The target was a putative pterin-4-alpha-carbinolamine dehydratase from bacteria. Its site was an acidic surface of helices and loops around a small hydrophobic patch.

Target sequence: MADLLNAQDIKSWLKKLPNWDHDKKHIERAFEFDDFSQAIEFVNGVAEIAEEDDHHPEIDIRYSKVTLRLSTHSEGGLTDLDFEVAEKIDTLVDE

Starting antibody Fv: VH: QVQLVQSGAEVKKPGASVKVSCKAFGYTFTHYAIHWVRQAPGQGLEWVGWIYLRSGITNYAQKFQGRVTMTRDTSISTAYMELSRLRSDDTAVYYCARMKPFKPPLLKLDYWGQGTMVTVSS VL: DIQMTQSPSSVSASVGDRVTIACRASQSIDNRLNWYQQRPGKAPQLLIYAASKLRSGVPSRFSGSGSGTDFTLTINSLQPEDFATYYCQQYYSKSWTFGGGTKLEIK

This is the structural model for those sequences.
């Protein structure tokens, strides 16, 4: 099972994931797309990752903007699972 | 190696339908969209449309709206284009090509299938 | 739809020459333009994307420039394998369009 990360581990992960914002118990990234169809295709990619890892972000879809927020609710903060899912999500938009 | 392999040539009569397949190798199929582009003999390239492979959402050129259907089967990494009510001016080579969909300033067709000749004659 | 006009429709040139191919859009498309090369009997291949960025593995004798409505593909020091048809293509609108092509022939 994943354990809560300490501040040093969180800092180390955030260095690897510069596009994710940290706010105490969660990490968050907003994605802007050309249109709603592109946003939905992206969200379907996120859903596939979340199901495979059995770890699901909060997903906020506002037309062409998607905001993802990750935390481990059962642990009350951030674990390696949050960052591992975030890392996989980044590969959807990376070249 | 990234490769798109298309189904073989088709000869059809006017009024029939044709379904062309495009099977992907060497990459994660659902990470990309598939575009279809055709080229009549001795002519230029004409965009037909695209399909997003996870959602199944499509976008067709207006010229083909109502006659073209694009689908996919993600279990076998294969995209399909079906064109109905064929006419002699649908005679063309039909290409599939892939696009990474989530980089708007950098959208491009980086790998193409070998093409499928569709001949429509009476 | 955004109309893409290529000129010239064909050009004859010799190995070693410099060739310039123009592409004009009917409205501003920023830098959302790609160039493709098609050798006879083959599928098109991506050369340049975002107006000026070379695809990995494309020789540096190819370059693209322009923004807005006017774009140029330049081939410095033509090689035998460069004799092909070249197409520009915009992706600014949801309805993608190609130019009519420029056929580059051996003089």
């Amino acid at each position: 099972m994943a354990d809560l990360l300490n501040a040093q581990d969180i800092k180390s992960w955030l260095k690897k994931l510069p596009n994710w914002d940290h706010d105490k118990k969660h990490i968050e990234r907003a994605f802007e797309f050309d249109d709603f169809s592109q946003a939905i295709e992206f969200v379907n990619g996120v859903a596939e990752i979340a199901e495979e890892d059995d770890h699901h972000p909060e997903i906020d879809i506002r037309y062409s903007k998607v905001t993802l927020r990750l935390s481990t609710h059962s642990e009350g903060g951030l674990t390696d699972l949050d960052f591992e899912v975030a890392e996989k999500i980044d590969t959807l938009v990376d070249e | 190696q990234v490769q798109l392999v298309q189904s073989g040539a088709e000869v059809k009569k006017p009024g029939a339908s044709v379904k062309v397949s495009c099977k992907a190798f060497g990459y994660t199929f659902t990470h990309y969209a598939i575009h279809w582009v055709r080229q009549a003999p001795g002519q230029g390239l004409e965009w037909v449309g695209w399909i997003y492979l996870r959602s199944g959402i499509t976008n067709y050129a207006q010229k083909f709206q109502g006659r073209v259907t694009m689908t996919r089967d993600t279990s076998i990494s294969t995209a399909y284009m079906e064109l109905s009510r064929l006419r002699s001016d649908d005679t063309a080579v039909y290409y599939c090509a892939r696009m990474k969909p989530f980089k708007p300033p950098l959208l491009k067709l980086d790998y193409w299938g070998q093409g499928t000749m569709v001949t429509v004659s009476s | 739809d955004i109309q893409m006009t290529q000129s010239p429709s064909s050009v004859s040139a010799s190995v070693g020459d410099r060739v310039t191919i123009a592409c004009r859009a009917s409205q501003s498309i920023d830098n959302r333009l790609n160039w493709y090369q098609q050798r006879p009997g083959k599928a098109p291949q991506l050369l340049i994307y975002a107006a000026s960025k070379l695809r990995s593995g494309v020789p540096s004798r190819f370059s693209g420039s322009g923004s807005g409505t006017d774009f140029t593909l330049t081939i410095n020091s033509l090689q035998p394998e460069d004799f092909a048809t070249y197409y520009c293509q915009q992706y600014y609108s949801k309805s993608w369009t190609f130019g009519g092509g420029t056929k580059l022939e051996i003089k």

The structures and outcomes here were all computed, with none measured in a laboratory. HC and LC mark the antibody's heavy and light chains, each numbered sequentially, and residues without a prefix belong to the target.

At the start, HC F102 in CDR-H3 lay against the patch formed by F33, F42, L92 and V93. CDR-H2 gathered around E41 on a target helix, while LC R32 and LC K94 formed salt bridges with D34 and D35.

## Design 1: HC T30R

The verdict on HC T30R was essentially unchanged predicted binding. The CDR-H1 threonine had only grazed E41 and E48, whereas the longer arginine formed a salt bridge with E48. The cost of stripping water from both charges may have offset their attraction. The starting antibody remained the working design.

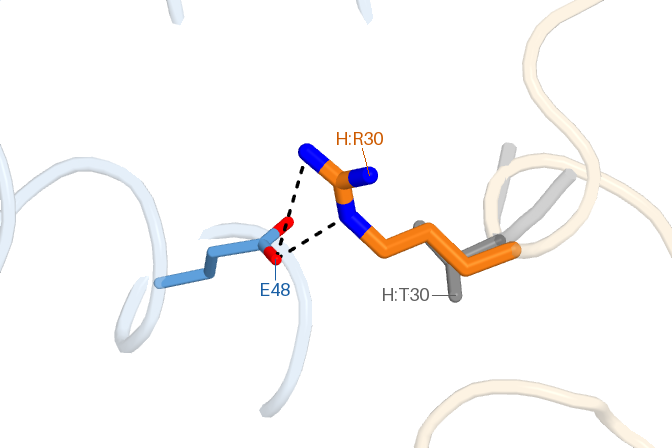
HC T30R beside E48, with the old side chain in gray, the new one in orange and the target in blue. These views use one predicted model apiece and draw its polar contacts as dashes; a bond that most other predictions lack is treated as absent in the text.

## Design 2: HC K103S, L106K and K108R

When HC K103S, L106K and K108R were applied, predicted binding went down. Within CDR-H3, HC K103 had rested against V93, D94 and E95, HC K108 had brushed E95, and HC L106 had lacked a steady partner. The variant could not be placed reliably on the target, leaving the cause unclear, and it was discarded.

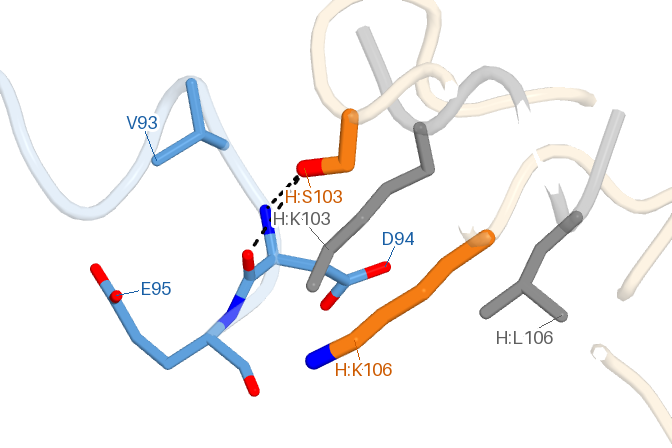
HC K103S and L106K with target residues V93, D94 and E95.

## Design 3: HC Y52R and I57V

With HC Y52R and I57V, the predicted interface was far worse than that of the working design. In CDR-H2, HC Y52 had covered S37, Q38 and E41, while HC I57 had met S37 and I40. Replacing the ring and shortening the isoleucine plausibly loosened this fit, though no dependable pose emerged to confirm it. Neither mutation was kept.

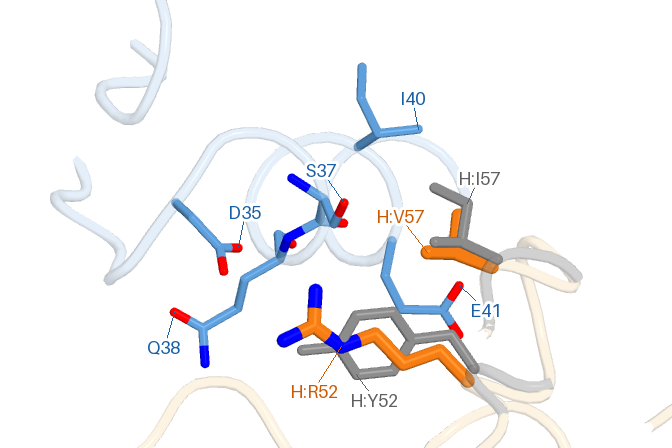
HC Y52R and I57V laid onto the earlier pose, near S37, Q38, I40 and E41.

## Design 4: HC T30R, L106K and L107Y

For HC T30R, L106K and L107Y, the verdict was greatly reduced predicted binding. The original residues had touched little: HC T30 skimmed E41 and E48, HC L107 skimmed D34, and HC L106 made no lasting contact. The new placement was uncertain. Since HC T30R alone had been neutral, suspicion fell on the CDR-H3 mutations. The working design stood.

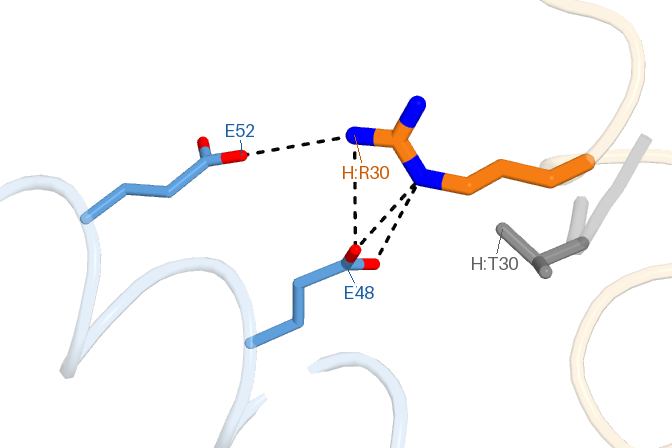
HC T30R with target residues E48 and E52.

## Design 5: HC T30R, K103S and L107Y

When HC T30R, K103S and L107Y were introduced, predicted binding went up. HC R30 paired with E48. Where lysine had lain along the target's last three residues, the small HC S103 hydrogen-bonded to the D94 backbone. HC Y107 exchanged leucine's faint touch on D34 for a hydrogen bond to Q38.

Elsewhere, HC H31 met L92, HC K100 met V93 and HC R54 gained a salt bridge to E41, although CDR-H2 lost two backbone hydrogen bonds to E41 and HC Y52 left S37. No single mutation could be credited, and all three entered the working design.

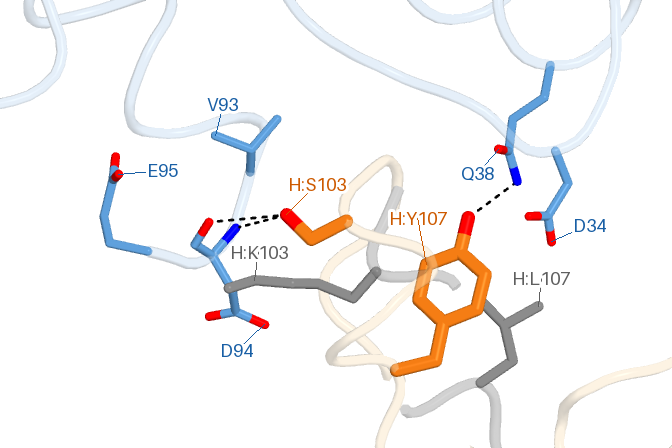
HC K103S and L107Y with D34, Q38, V93, D94 and E95.

## Design 6: HC I57K, S103Y and P104S

The modelled interface for HC I57K, S103Y and P104S was much poorer than the working design's. HC I57 had scarcely reached E41, but HC S103 had held the D94 backbone and HC P104 had sat against F33 and D34. A bulky tyrosine and the loss of proline's rigidity may have disturbed CDR-H3, although the new contacts could not be established. The mutations were dropped.

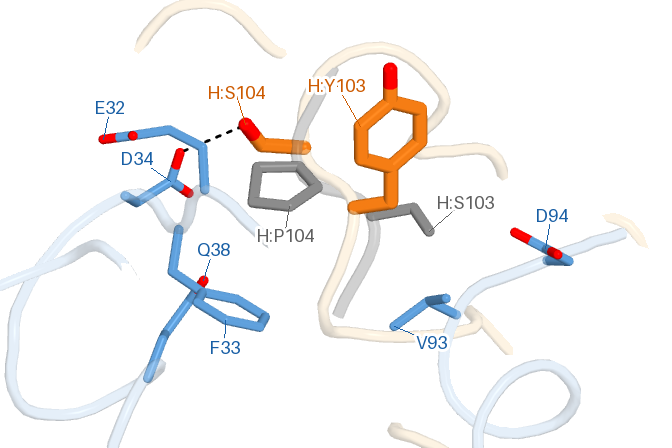
HC P104S and S103Y near F33, D34, Q38, V93 and D94.

## Design 7: HC I57K, P104S and Y107T

The verdict on HC I57K, P104S and Y107T was reduced predicted binding. HC K57 hydrogen-bonded to S37 and leaned on E41, and HC S104 replaced proline's packing with a hydrogen bond to D34. Salt bridges also appeared elsewhere, to E48 and E95. However, HC T107 lost the bond to Q38, and HC S103 lost its bond to D94. The new polar contacts apparently did not repay these losses, and the design was set aside.

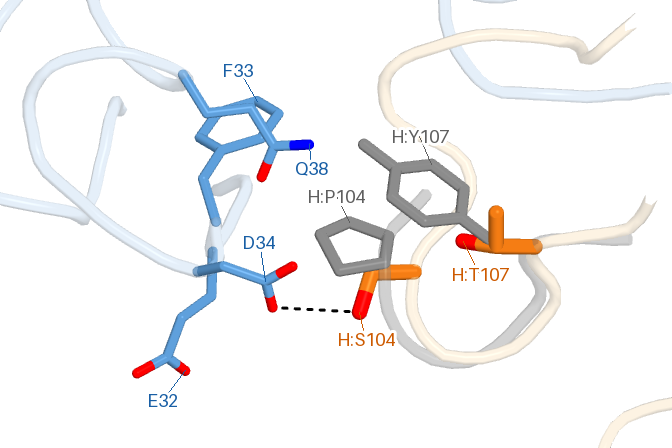
HC P104S and Y107T with E32, F33, D34 and Q38.

## Design 8: HC L106K

When HC L106K was applied alone, predicted binding fell. In the working design the leucine had come to rest against D94, whereas lysine hydrogen-bonded to the E95 backbone. Leucine's packing seemed more useful than a flexible positive charge, even beside this acidic tail, which may partly explain designs 2 and 4. Leucine stayed.

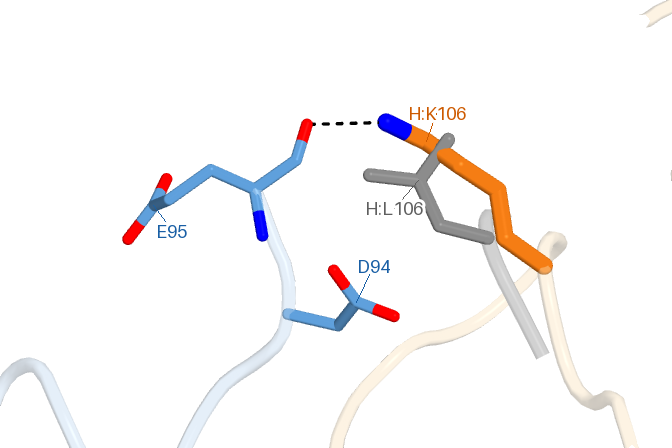
HC L106K beside D94 and E95.

## Design 9: HC R54P, HC L106F and LC R32K

With HC R54P, HC L106F and LC R32K, the computed interface was far weaker than the working design's. HC R54 had paired with E41 and stretched along N44, G45 and E48, HC L106 had met D94, and LC R32 had paired with D34. No trustworthy pose resulted. Proline could not supply arginine's charge or reach, making it a plausible but unproven culprit. None of the three was retained.

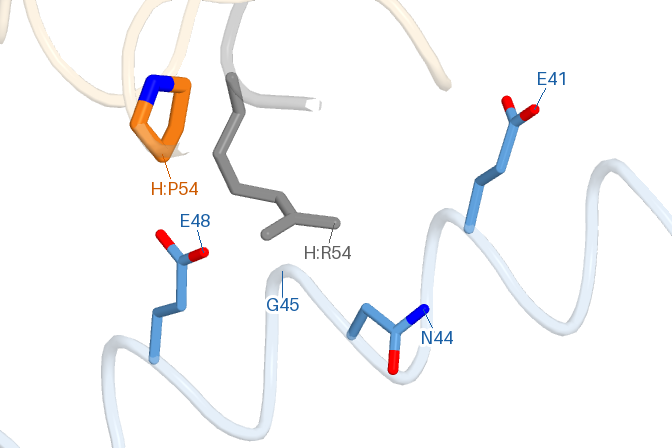
HC R54P with E41, N44, G45 and E48.

## Design 10: HC R30Y, P101I and Y107I

For HC R30Y, P101I and Y107I, the verdict was sharply reduced predicted binding. The mutations removed the charge that paired with E48 and the tyrosine that bonded to Q38. HC P101 had only brushed L92 and V93, but may have shaped the loop beside HC F102. These effects could not be separated, and the variant's position was uncertain. The working design was unchanged.

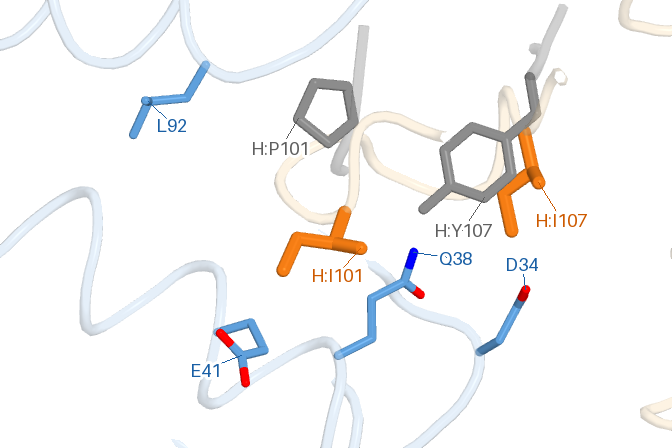
HC P101I and Y107I with D34, Q38, E41 and L92.

## Design 11: HC Y52N

Once HC Y52N was introduced, predicted binding dropped steeply. Tyrosine had hydrogen-bonded to Q38 and pressed against E41, while the shorter asparagine hardly reached E41. Contacts from HC R54 to G45, HC K100 to L92 and HC L106 to D94 also disappeared. Consistent with design 3, the ring appeared to help seat the wider interface, and tyrosine was kept.

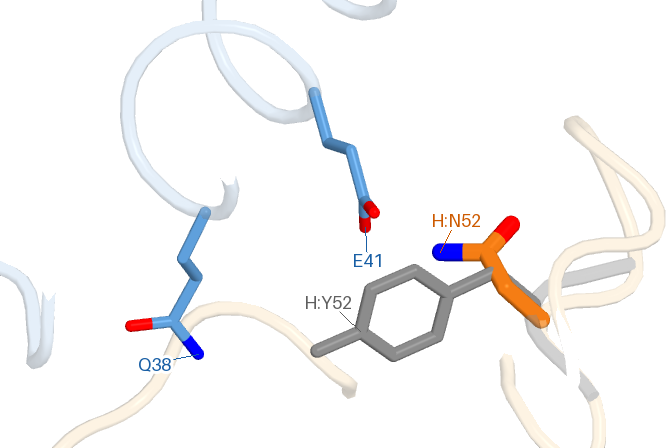
HC Y52N beside Q38 and E41.

## Design 12: LC Y91N

The predicted interface for LC Y91N was better than that of the working design. Neither tyrosine nor asparagine at this CDR-L3 position touched the target steadily, so the contacts did not explain the gain. An indirect effect on neighbouring loops was possible. The mutation was carried forward.

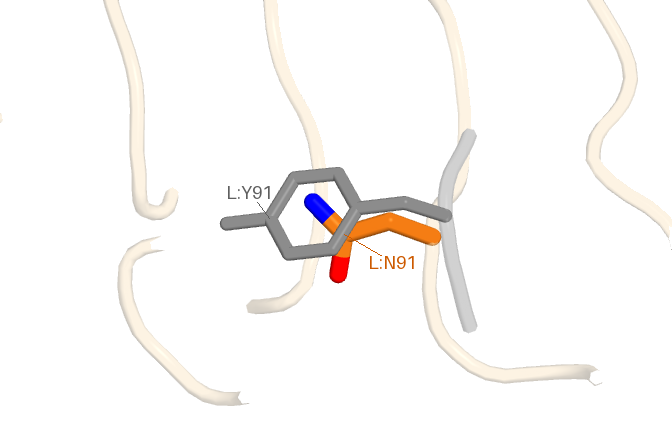
LC Y91N, with no target residue close enough to be drawn.

## Design 13: HC S55A

The verdict on HC S55A was weaker predicted binding. Serine had hydrogen-bonded to E41, and alanine, lacking the hydroxyl, made only a glancing contact. A new bond from the HC P101 backbone to Q38 apparently did not compensate. This suggested that the hydroxyl was a useful partner for the carboxylate, and serine remained.

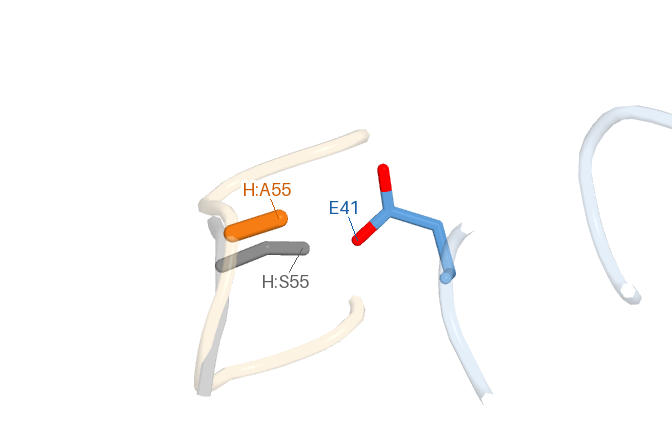
HC S55A beside E41.

## Design 14: HC I57G and K108R

When HC I57G and K108R were applied, predicted binding rose. Glycine gave up most of isoleucine's contact with E41, while arginine preserved the salt bridge that lysine had by then formed with D94. LC K94 gained packing against D35, and HC H31 left L92. Extra backbone freedom in CDR-H2 or arginine's broader charged group might have helped, but neither was tested alone. Both joined the working design.

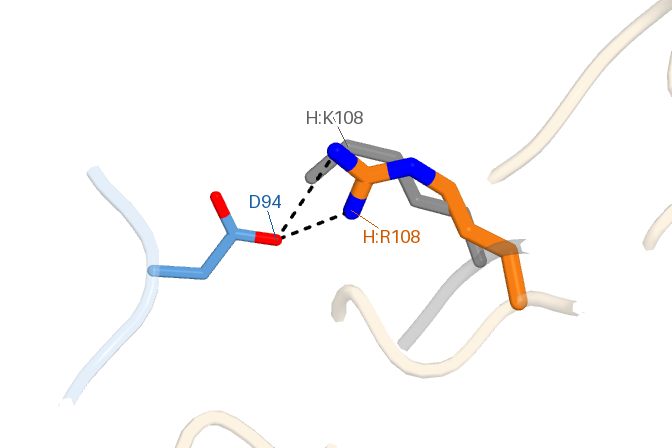
HC K108R beside D94.

## Design 15: HC P104S and Y107T

With HC P104S and Y107T, the modelled interface was far worse than the working design's. Serine again traded packing against F33 and D34 for a hydrogen bond to D34, and threonine lost both of tyrosine's interactions with Q38, the packing and the hydrogen bond. As in design 7, small polar side chains seemed poor substitutes for this pair of rings. They were not adopted.

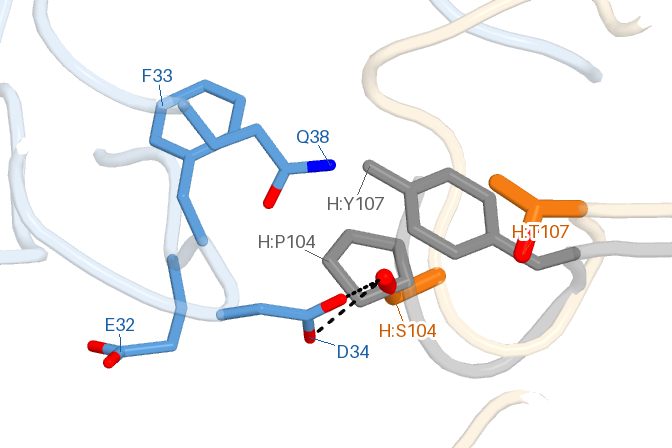
HC P104S and Y107T near E32, F33, D34 and Q38.

## The final design

Design 14 was the best overall, carrying HC T30R, I57G, K103S, L107Y and K108R with LC Y91N. Its interface was modelled with confidence, and its predicted binding was far better than at the start.

Final sequence: VH: QVQLVQSGAEVKKPGASVKVSCKAFGYTFRHYAIHWVRQAPGQGLEWVGWIYLRSGGTNYAQKFQGRVTMTRDTSISTAYMELSRLRSDDTAVYYCARMKPFSPPLYRLDYWGQGTMVTVSS VL: DIQMTQSPSSVSASVGDRVTIACRASQSIDNRLNWYQQRPGKAPQLLIYAASKLRSGVPSRFSGSGSGTDFTLTINSLQPEDFATYYCQQNYSKSWTFGGGTKLEIK

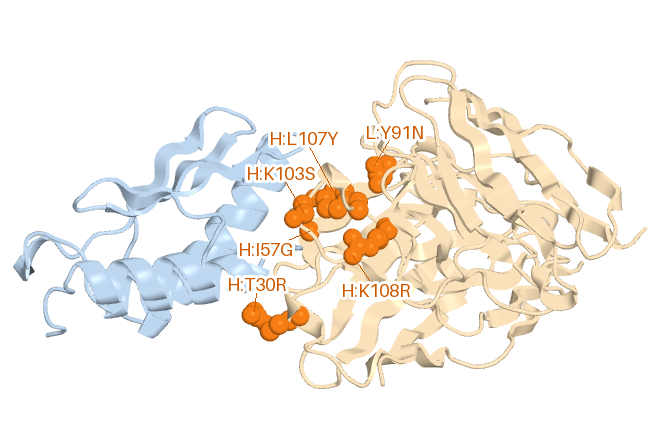
The final complex, with the target in pale blue, the binder in pale orange and side chains that differ from the start as orange spheres.

The predictions favored a hydrophobic centre ringed by positive charge. HC F102, never varied, covered F33, F42 and L92, flanked by HC P104 against F33 and D34 and by HC L106 along the target's tail. Around them, HC R30 and HC R54 paired with E48, HC R108 with D94, LC R32 with D34 and LC K94 with D35. Hydrogen bonds ran from HC S55 to E41, from HC Y107 to Q38, and from HC K100 and HC S103 to the backbones of T91 and D94.

Single mutations gave the clearest predicted preferences: tyrosine at HC 52, a small hydroxyl at HC 55, leucine over lysine at HC 106 and asparagine over tyrosine at LC 91. Grouped mutations argued more tentatively for keeping HC R54, HC S103, HC P104 and HC Y107. The predictions disfavored trading well-seated rings for small polar residues, or giving up packing for positive charge merely because the target was acidic.